The target is an acyl-CoA thioester hydrolase from Leptospira: MGAVLKKSEFDFSYTFRVRYAECDAQGIVFNANYLTYFDVGITEYFRAHGLPYGESSERLGLDFHVIHCSIDFKSPARFDEEVSVYVRGGFSGVKIFWDLAVYREETPLCSASLVYACVEIPGGGLKRIPPEVARTLGLNER

The starting binder is an antibody Fv with a heavy chain (HC) and a light chain (LC): VH: QVQLVQSGAEVKKPGASVKVSCKAFGYNITNYRMHWVRQAPGQGLEWVGWIYFGSGKTNYAQKFQGRVTMTRDTSISTAYMELSRLRSDDTAVYYCARTARYGTAFAIWGQGTMVTVSS VL: DIQMTQSPSSVSASVGDRVTIACRASESVLLNLNWYQQRPGKAPQLLIYAIDKLQSGVPSRFSGSGSGTDFTLTINSLQPEDFATYYCQQSEFRSSTFGGGTKLEIK

Here is the predicted structure of the unmutated complex.
């Protein structure tokens, strides 16, 4: 869980600049804000795969909920730095397993594992990831 | 003005290699994949593979595994496709194409590079 | 890989006609089904993405429809400039496949 995947193991990232409001009194990104960075990265992952989150939920009758997250912090990020969130995923049954890494250039800042559960809308019942959804999102079966 | 400009036509003998370049203008390339597509005379479009500028990761169509190498130079916003051990049936126009930021469709295409392989 | 079968391989039609072109996928395609126009001597141009969304600058006489494995490009009120070859494409993240093409000849 604590191993940092190399950038070369990813084929998707989203780059943004750390904002002043994201930093704590010590001038580094407050740990909780990394959850927001992961959400942005995954949202952009869906968009880049042609399944923009809101529109796709409506068309497919599916939604996803976070049911687990673990984070290993390596090095701090600071105001105005450019950072990149690297995202890749796999799936099994009703779950998507996300591997995430945040980098400043070649410096790993943190790594994370995040799990989505697929649910049917309306109703909220668990639903197995449709094979065509997994294929479209480039998810490897575990 | 997002634009892709490719290198000029090439004439090669069987067994040689060719390297086609594709220079990108008007956007930050690091978040995009560059695709390569070829078209033999009178025939349809054939996907060759892609390279992701951010990491250099590649994925090639099975037909081209072992003969194609895609690289990039981010400092000059340029992608390359090299095809080795050329055969006469590699004669084709080779296109680079980039996906839109939204989705996976090939929204932007280069002008094409004719590669002719003849003995 | 998902194979894409296009039909017909060619069609002749008159200005003002309505033309439909079919594309069938060997496996279900969610949203990443696209259509391209290629005029002689030119690179392909994106017409429709995500099944039914028009690319910027594409005339409204072009439309796309379908779901699952069956998709259609429709050209209403055919114009002389619509002479071209049309390709469907599925564009999965890892790989892509084009249909064989449909040559539209205008008489």
């Amino acid at each position: 869980m604590g191993a940092v995947l190399k950038k070369s193991e990813f084929d998707f990232s989203y780059t943004f600049r750390v904002r002043y409001a994201e930093c704590d009194a010590q001038g580094i990104v407050f740990n909780a804000n990394y959850l927001t960075y992961f959400d942005v990265g995954i949202t952009e992952y869906f968009r880049a795969h042609g399944l923009p989150y809101g529109e796709s939920s409506e068309r497919l009758g599916l939604d996803f909920h976070v049911i687990h997250c673990s984070i290993d912090f390596k090095s701090p990020a600071r105001f105005d730095e450019e950072v990149s969130v690297y995202v890749r995923g796999g799936f099994s049954g009703v779950k998507i397993f996300w591997d995430l890494a945040v980098y400043r250039e070649e410096t790993p800042l943190c790594s994370a594992s995040l799990v989505y559960a697929c649910v049917e809308i309306p109703g909220g019942g668990l639903k197995r990831i449709p094979p065509e959804v997994a294929r479209t999102l480039g998810l490897n079966e575990r | 003005q997002v634009q892709l400009v490719q290198s000029g036509a090439e004439v090669k003998k069987p067994g040689a290699s060719v390297k086609v370049s594709c220079k990108a203008f008007g956007y930050n390339i690091t978040n995009y994949r560059m695709h390569w597509v070829r078209q033999a005379p009178g025939q349809g479009l054939e996907w060759v593979g892609w390279i992701y500028f951010g990491s250099g990761k590649t994925n090639y169509a099975q037909k081209f595994q072992g003969r194609v190498t895609m690289t990039r130079d981010t400092s000059i916003s340029t992608a390359y496709m090299e095809l080795s051990r050329l055969r006469s049936d590699d004669t084709a126009v080779y296109y680079c194409a980039r996906t839109a930021r939204y989705g996976t469709a090939f929204a932007i295409w280069g002008q094409g590079t004719m590669v002719t392989v003849s003995s | 890989d998902i194979q894409m079968t296009q039909s017909p391989s060619s069609v002749s039609a008159s200005v003002g006609d309505r033309v439909t072109i079919a594309c069938r996928a060997s496996e279900s395609v969610l949203l990443n089904l696209n259509w391209y126009q290629q005029r002689p001597g030119k690179a392909p141009q994106l017409l429709i993405y995500a099944i039914d969304k028009l690319q910027s600058g594409v005339p409204s006489r072009f439309s796309g429809s379908g779901s699952g494995t069956d998709f259609t490009l429709t050209i209403n009120s055919l114009q002389p400039e619509d002479f071209a070859t049309y390709y469907c494409q599925q564009s999965e993240f890892r790989s892509s496949t084009f249909g064989g093409g449909t040559k539209l000849e205008i008489k």

The site spans target residues Lys7 to Thr15, the strand residue Tyr86, and helices and loops within Arg47 to Leu60 and Glu132 to Asn140. Numbering is sequential along each chain, and residues without an HC or LC label belong to the target. All structures and effects on binding here are computed, with each outcome judged from a predicted interface rather than measured.

## Round 1

Problem: The starting binder is the first parent sequence. How does it respond to HC Lys57Asp/Gly103Asn with LC Lys53Tyr?

Solution: The modelled interaction gets far weaker, and the variant cannot be placed reliably. In the parent sequence, HC Lys57 lies against target Asp11, HC Gly103 makes a backbone-to-backbone hydrogen bond with Arg47, and LC Lys53 forms a salt bridge with Glu55. Charge repulsion, crowding and a lost ion pair are all plausible causes.

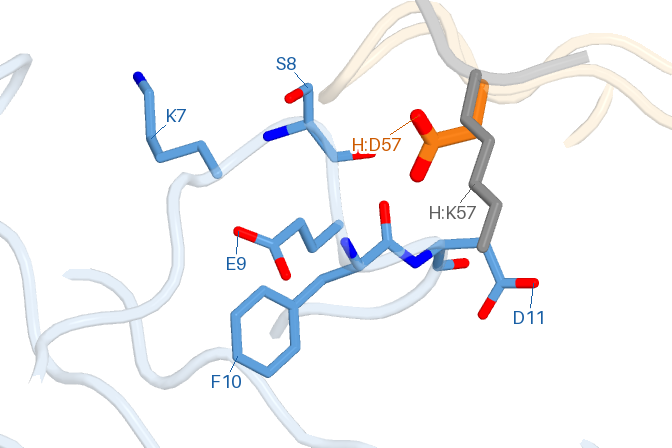
HC Lys57Asp laid onto the parent's pose near target Lys7 to Asp11, with the old side chain gray, the new one orange and target residues blue. Each close-up shows one of several predicted models, with close polar atoms joined by dashes; the description keeps to bonds found in a majority of the models.

## Round 2

Problem: What follows from LC Leu30Gln/Asp52Ile, in CDR-L1 and CDR-L2?

Solution: The pair weakens the modelled interaction and is dropped. LC Leu30 nestles among target Leu51, Leu60, Glu132 and Val133. Glutamine keeps only Glu132 of these, while adding hydrogen bonding to Arg59. The isoleucine loses the salt bridge from LC Asp52 to Arg59. A polar amide probably suits this greasy patch poorly, although neither replacement is tested alone.

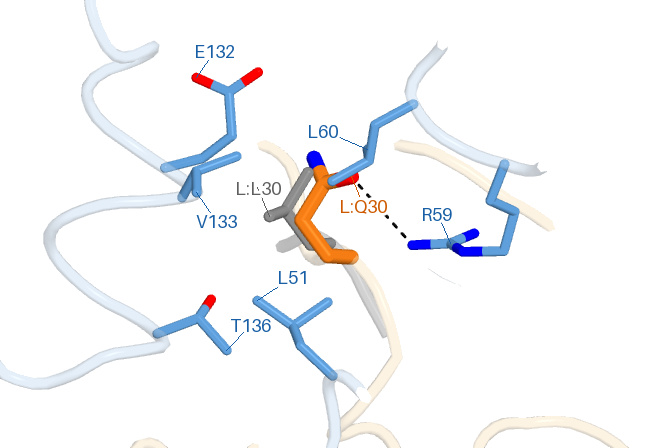
LC Leu30Gln beside target Leu51, Arg59, Leu60, Glu132 and Val133.

## Round 3

Problem: Does LC Arg94Lys, in CDR-L3, make a difference?

Solution: The modelled interaction stays about the same, so the parent sequence stands. Arginine hydrogen-bonds to target Asn140 and the Gly138 backbone, whereas the shorter lysine only grazes Asn140. Those bonds appear to contribute little.

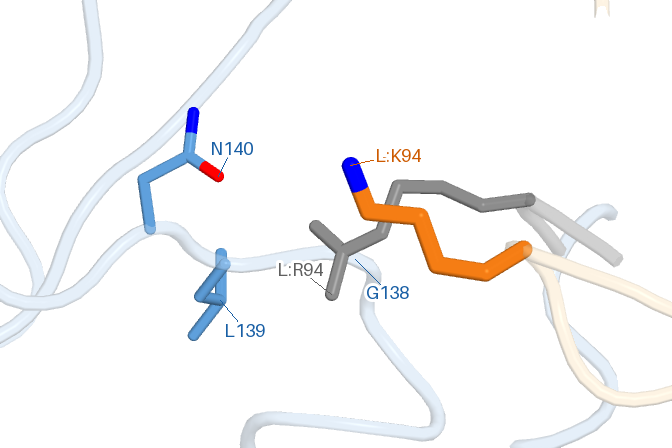
LC Arg94Lys near target Gly138, Leu139 and Asn140.

## Round 4

Problem: How does LC Leu30Phe fare in CDR-L1?

Solution: It leaves the modelled interaction essentially level and is not kept. The ring retains target Leu60 and Glu132 but gives up Leu51 and Val133. Elsewhere, LC Phe93 gains Phe12 and Ala48, while losses include the salt bridge from LC Asp52 to Arg59. These shifts may roughly cancel.

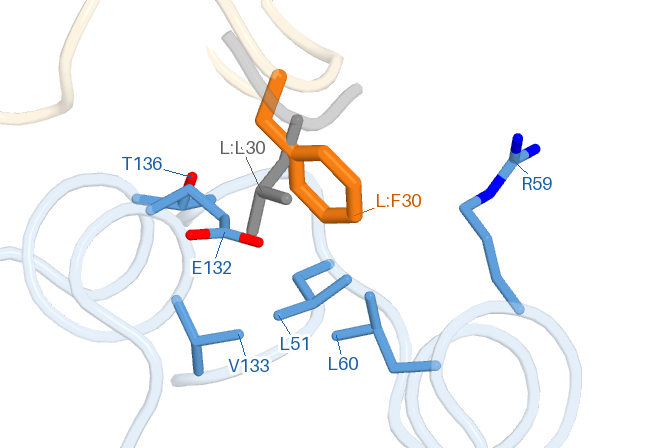
LC Leu30Phe with target Leu51, Leu60, Glu132 and Val133.

## Round 5

Problem: What does LC Phe93His/Arg94Gln do in CDR-L3?

Solution: Little changes in the strength of the modelled interaction, and the parent sequence remains. LC Phe93 rests on target Asp11 and His49; histidine keeps only His49 but adds a hydrogen bond to it. Glutamine gives up the arginine's bonds and merely brushes Asp11, again suggesting that they are dispensable.

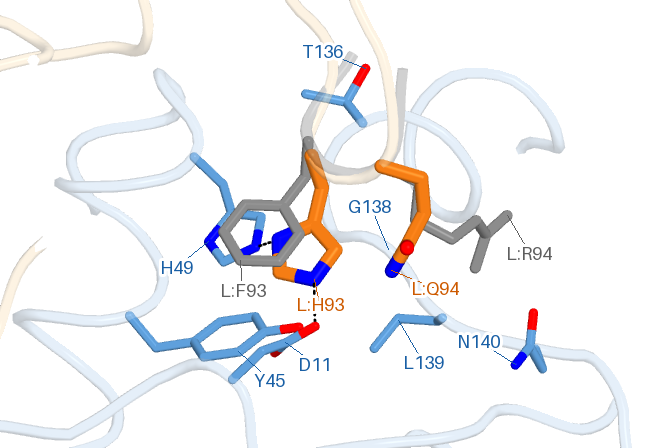
LC Phe93His/Arg94Gln near target Asp11, His49, Gly138 and Asn140.

## Round 6

Problem: What is the effect of adding a hydroxyl through LC Phe93Tyr?

Solution: The modelled interaction is about as strong as before, and the replacement is set aside. Tyrosine keeps the ring's contacts, hydrogen-bonds to target Asp11 and reaches Gly138. Possibly offsetting this, LC Arg94 loses its bond to Gly138 and LC Asp52 its salt bridge.

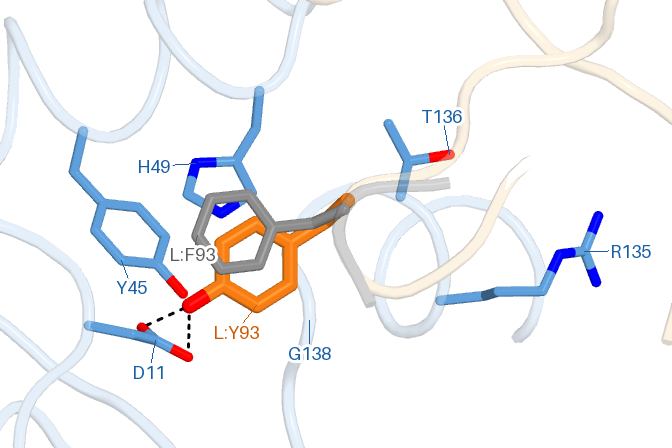
LC Phe93Tyr beside target Asp11, His49 and Gly138.

## Round 7

Problem: What is the effect of removing a hydroxyl through HC Tyr52Phe, in CDR-H2?

Solution: The modelled interaction gets stronger, and this variant becomes the parent sequence. Tyrosine lies on target Asp11 and Phe12 and hydrogen-bonds to Ser13. Phenylalanine forgoes that bonding but fits against Phe10, Asp11, Phe12, Ser13 and Tyr86, while HC Asn31 also settles against Ser13. Broader packing on this aromatic patch seems to outweigh the lost polar contacts.

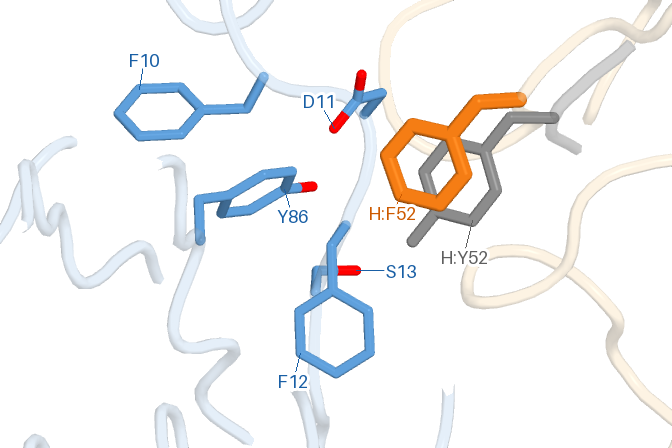
HC Tyr52Phe with target Phe10 to Ser13 and Tyr86.

## Round 8

Problem: How does CDR-L3 respond to LC Glu92Trp/Phe93Tyr?

Solution: A weaker modelled interaction results, so neither is kept. Tryptophan leans on target Arg135 as glutamate does, and tyrosine adds Asp11 and Gyl138 to the existing His49 contact. The contacts do not explain the decline. Since the tyrosine is neutral in round 6, tryptophan's bulk is a possible cause.

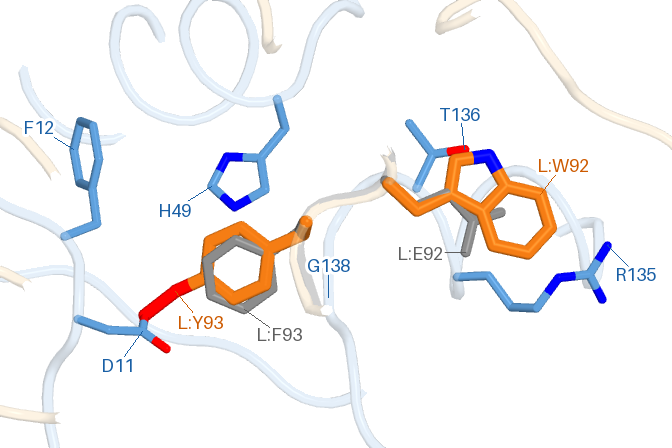
LC Glu92Trp/Phe93Tyr near target Asp11, His49, Arg135 and Gly138.

## Round 9

Problem: What happens with HC Asn31Tyr/Lys57Tyr and LC Leu30Lys, spread over three loops?

Solution: The modelled interaction becomes much weaker, with no dependable pose, and the parent sequence stays. There, HC Asn31 hydrogen-bonds to target Ser13 and Thr15, HC Lys57 pairs with Asp11, and LC Leu30 touches Leu51 and Val133. The variant may both disrupt polar pairings and push a charge into a nonpolar patch.

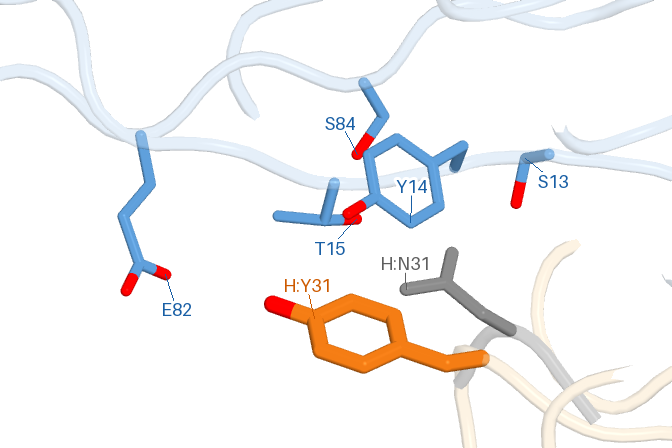
HC Asn31Tyr laid onto the parent's pose near target Ser13, Tyr14 and Thr15.

## Round 10

Problem: What comes of removing a CDR-L3 charge with LC Glu92Gln?

Solution: The modelled interaction holds steady, and the parent sequence is retained. Packing against target Arg135 gives way to a hydrogen bond with Thr136, and HC Arg33 gains one with His49. The negative charge appears unnecessary.

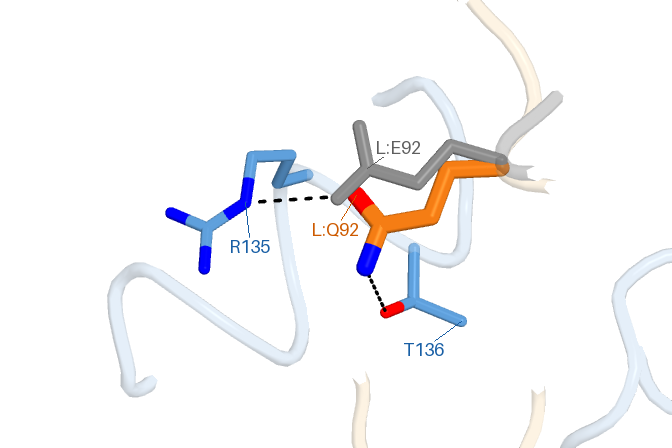
LC Glu92Gln beside target Arg135 and Thr136.

## Round 11

Problem: How does HC Asn31Glu/Arg33Tyr, in CDR-H1, fare alongside LC Phe93Val?

Solution: There is no clear shift in the modelled interaction, and nothing is carried forward. Glutamate loses target Ser13 but touches Tyr14 and bonds to the Thr15 backbone. Tyrosine preserves the arginine's bond to the Asp11 backbone, and valine still meets His49. These retained contacts may cushion some lost packing by HC Trp50 and HC Phe52.

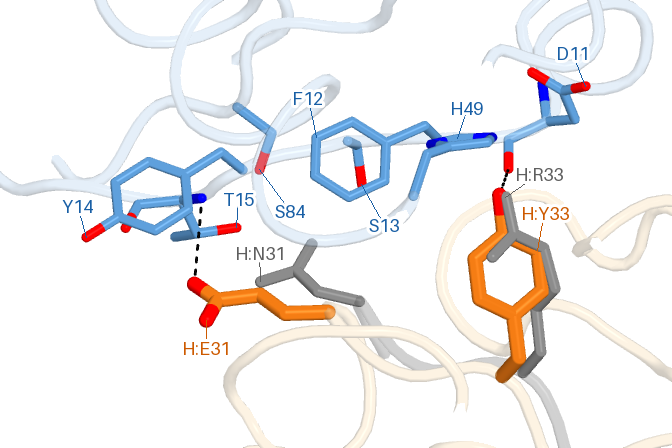
HC Asn31Glu/Arg33Tyr with target Asp11 to Thr15 and His49.

## Round 12

Problem: What does HC Phe52Leu do together with LC Arg94Asn?

Solution: The modelled interaction weakens, and both are discarded. Leucine reaches only target Asp11 and Phe12, losing Phe10, Ser13 and Tyr86. Asparagine loses the arginine's bonds and skims Gly138. Because earlier replacements of LC Arg94 are tolerated, the missing aromatic ring is the likelier cause.

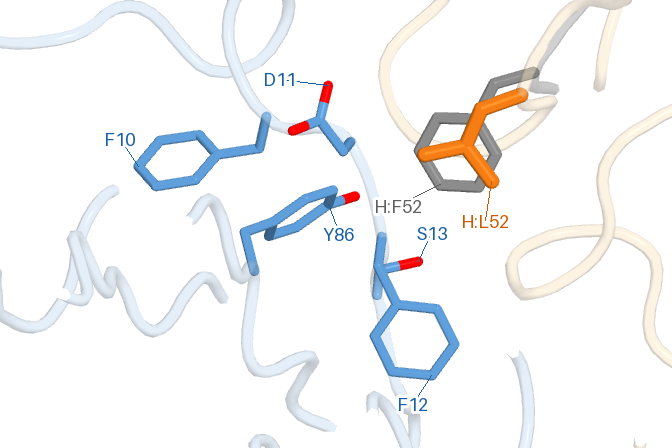
HC Phe52Leu with target Phe10 to Ser13 and Tyr86.

## Round 13

Problem: What results from HC Arg101Met, in CDR-H3, with LC Leu31Val/Arg94Leu?

Solution: Together they strengthen the modelled interaction, giving a new parent sequence. LC Val31 sits against target Gly50 and Leu51, where leucine meets Arg59. HC Met101 exchanges the arginine's packing on Tyr14 for glancing contacts, and LC Leu94 has no lasting partner. Meanwhile HC Tyr102 gains Gly50 and Pro52, and HC Thr104 leaves His49. A closer fit around this target loop may explain the gain, but no single replacement can be credited.

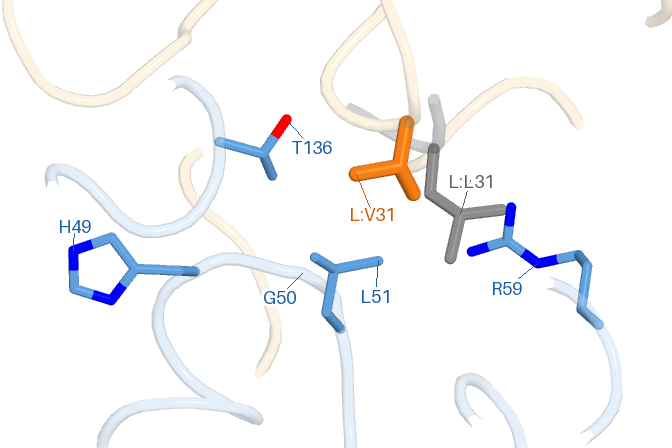
LC Leu31Val near target Gly50, Leu51 and Arg59.

## Round 14

Problem: How does HC Met101Asp with LC Phe93Val compare?

Solution: The modelled interaction grows stronger, and both join the parent sequence. Aspartate, like methionine, only brushes target Arg47 and Ala48. Valine keeps His49 but drops the ring's contacts with Asp11 and Gly138, and HC Lys57 loses its salt bridge to Asp11. These losses do not account for the improvement.

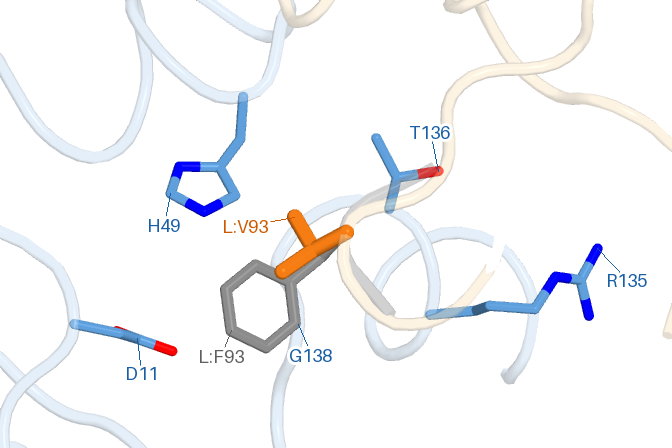
LC Phe93Val beside target Asp11, His49 and Gly138.

## Round 15

Problem: What follows from HC Gly103Ala with LC Ser28Asp/Leu30Tyr?

Solution: The modelled interaction turns far weaker, and the variant is dropped. Alanine loses the glycine's backbone bond to target Arg47, and neighbouring HC Tyr102 comes off Gly50 and Pro52. LC Asp28 preserves a backbone bond to Arg135, while LC Tyr30 keeps the leucine's contacts except Val133. The added methyl may displace CDR-H3, though the other replacements could contribute.

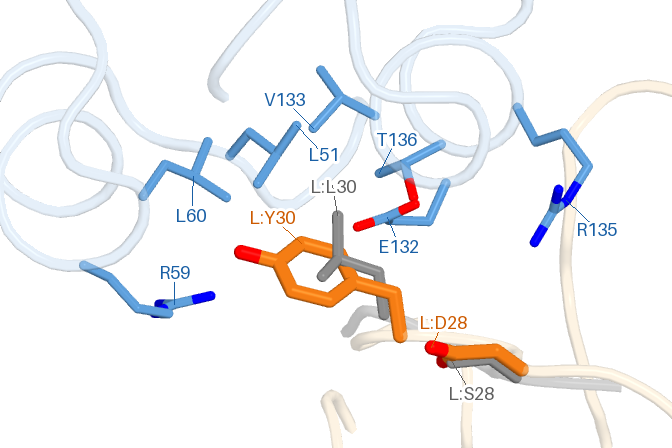
LC Ser28Asp/Leu30Tyr near target Leu51, Leu60, Glu132, Val133 and Arg135.

## What the predictions favor

The best design is the round 14 variant: VH: QVQLVQSGAEVKKPGASVKVSCKAFGYNITNYRMHWVRQAPGQGLEWVGWIFFGSGKTNYAQKFQGRVTMTRDTSISTAYMELSRLRSDDTAVYYCARTADYGTAFAIWGQGTMVTVSS VL: DIQMTQSPSSVSASVGDRVTIACRASESVLVNLNWYQQRPGKAPQLLIYAIDKLQSGVPSRFSGSGSGTDFTLTINSLQPEDFATYYCQQSEVLSSTFGGGTKLEIK

It carries HC Tyr52Phe/Arg101Asp and LC Leu31Val/Phe93Val/Arg94Leu. Its interface is confidently predicted, and its modelled interaction is far stronger than the starting binder's.

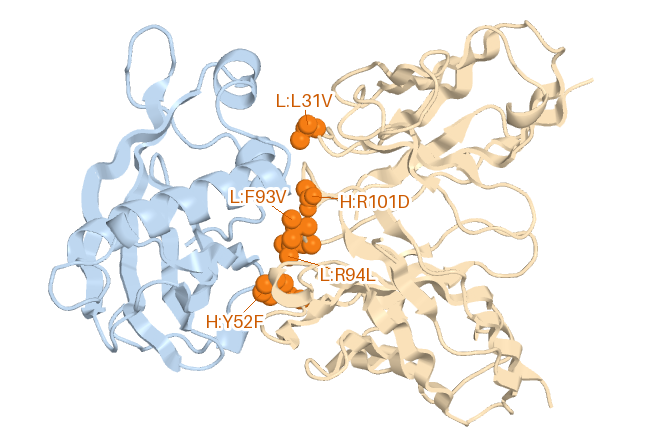
The whole final complex, with the target pale blue, the binder pale orange and side chains that differ from the start as orange spheres.

The clearest predicted preference is phenylalanine at HC 52, lying against target Phe10 to Ser13 and Tyr86. Polar side chains surround it: HC Asn31 bonds to Ser13 and Thr15, HC Arg33 pairs with Asp11, and HC Lys57 rests on that same aspartate.

On the less direct evidence of combined replacements, the predictions favor glycine at HC 103 for the backbone bond to Arg47, with HC Tyr102 and a compact valine at LC 31 covering Gly50 to Pro52. They also favor a nonpolar leucine or phenylalanine at LC 30, near Leu60. Aspartate at HC 101 and valine at LC 93 help as a pair, for unclear reasons, while LC 93 and LC 94 each accept varied side chains.

The predictions argue against combinations that enlarge HC Gly103, put a polar group at LC 30, replace HC Lys57, remove the ring at HC 52 or place tryptophan at LC 92. Overall, they appear to favor close packing and an undisturbed backbone contact over extra side-chain hydrogen bonds.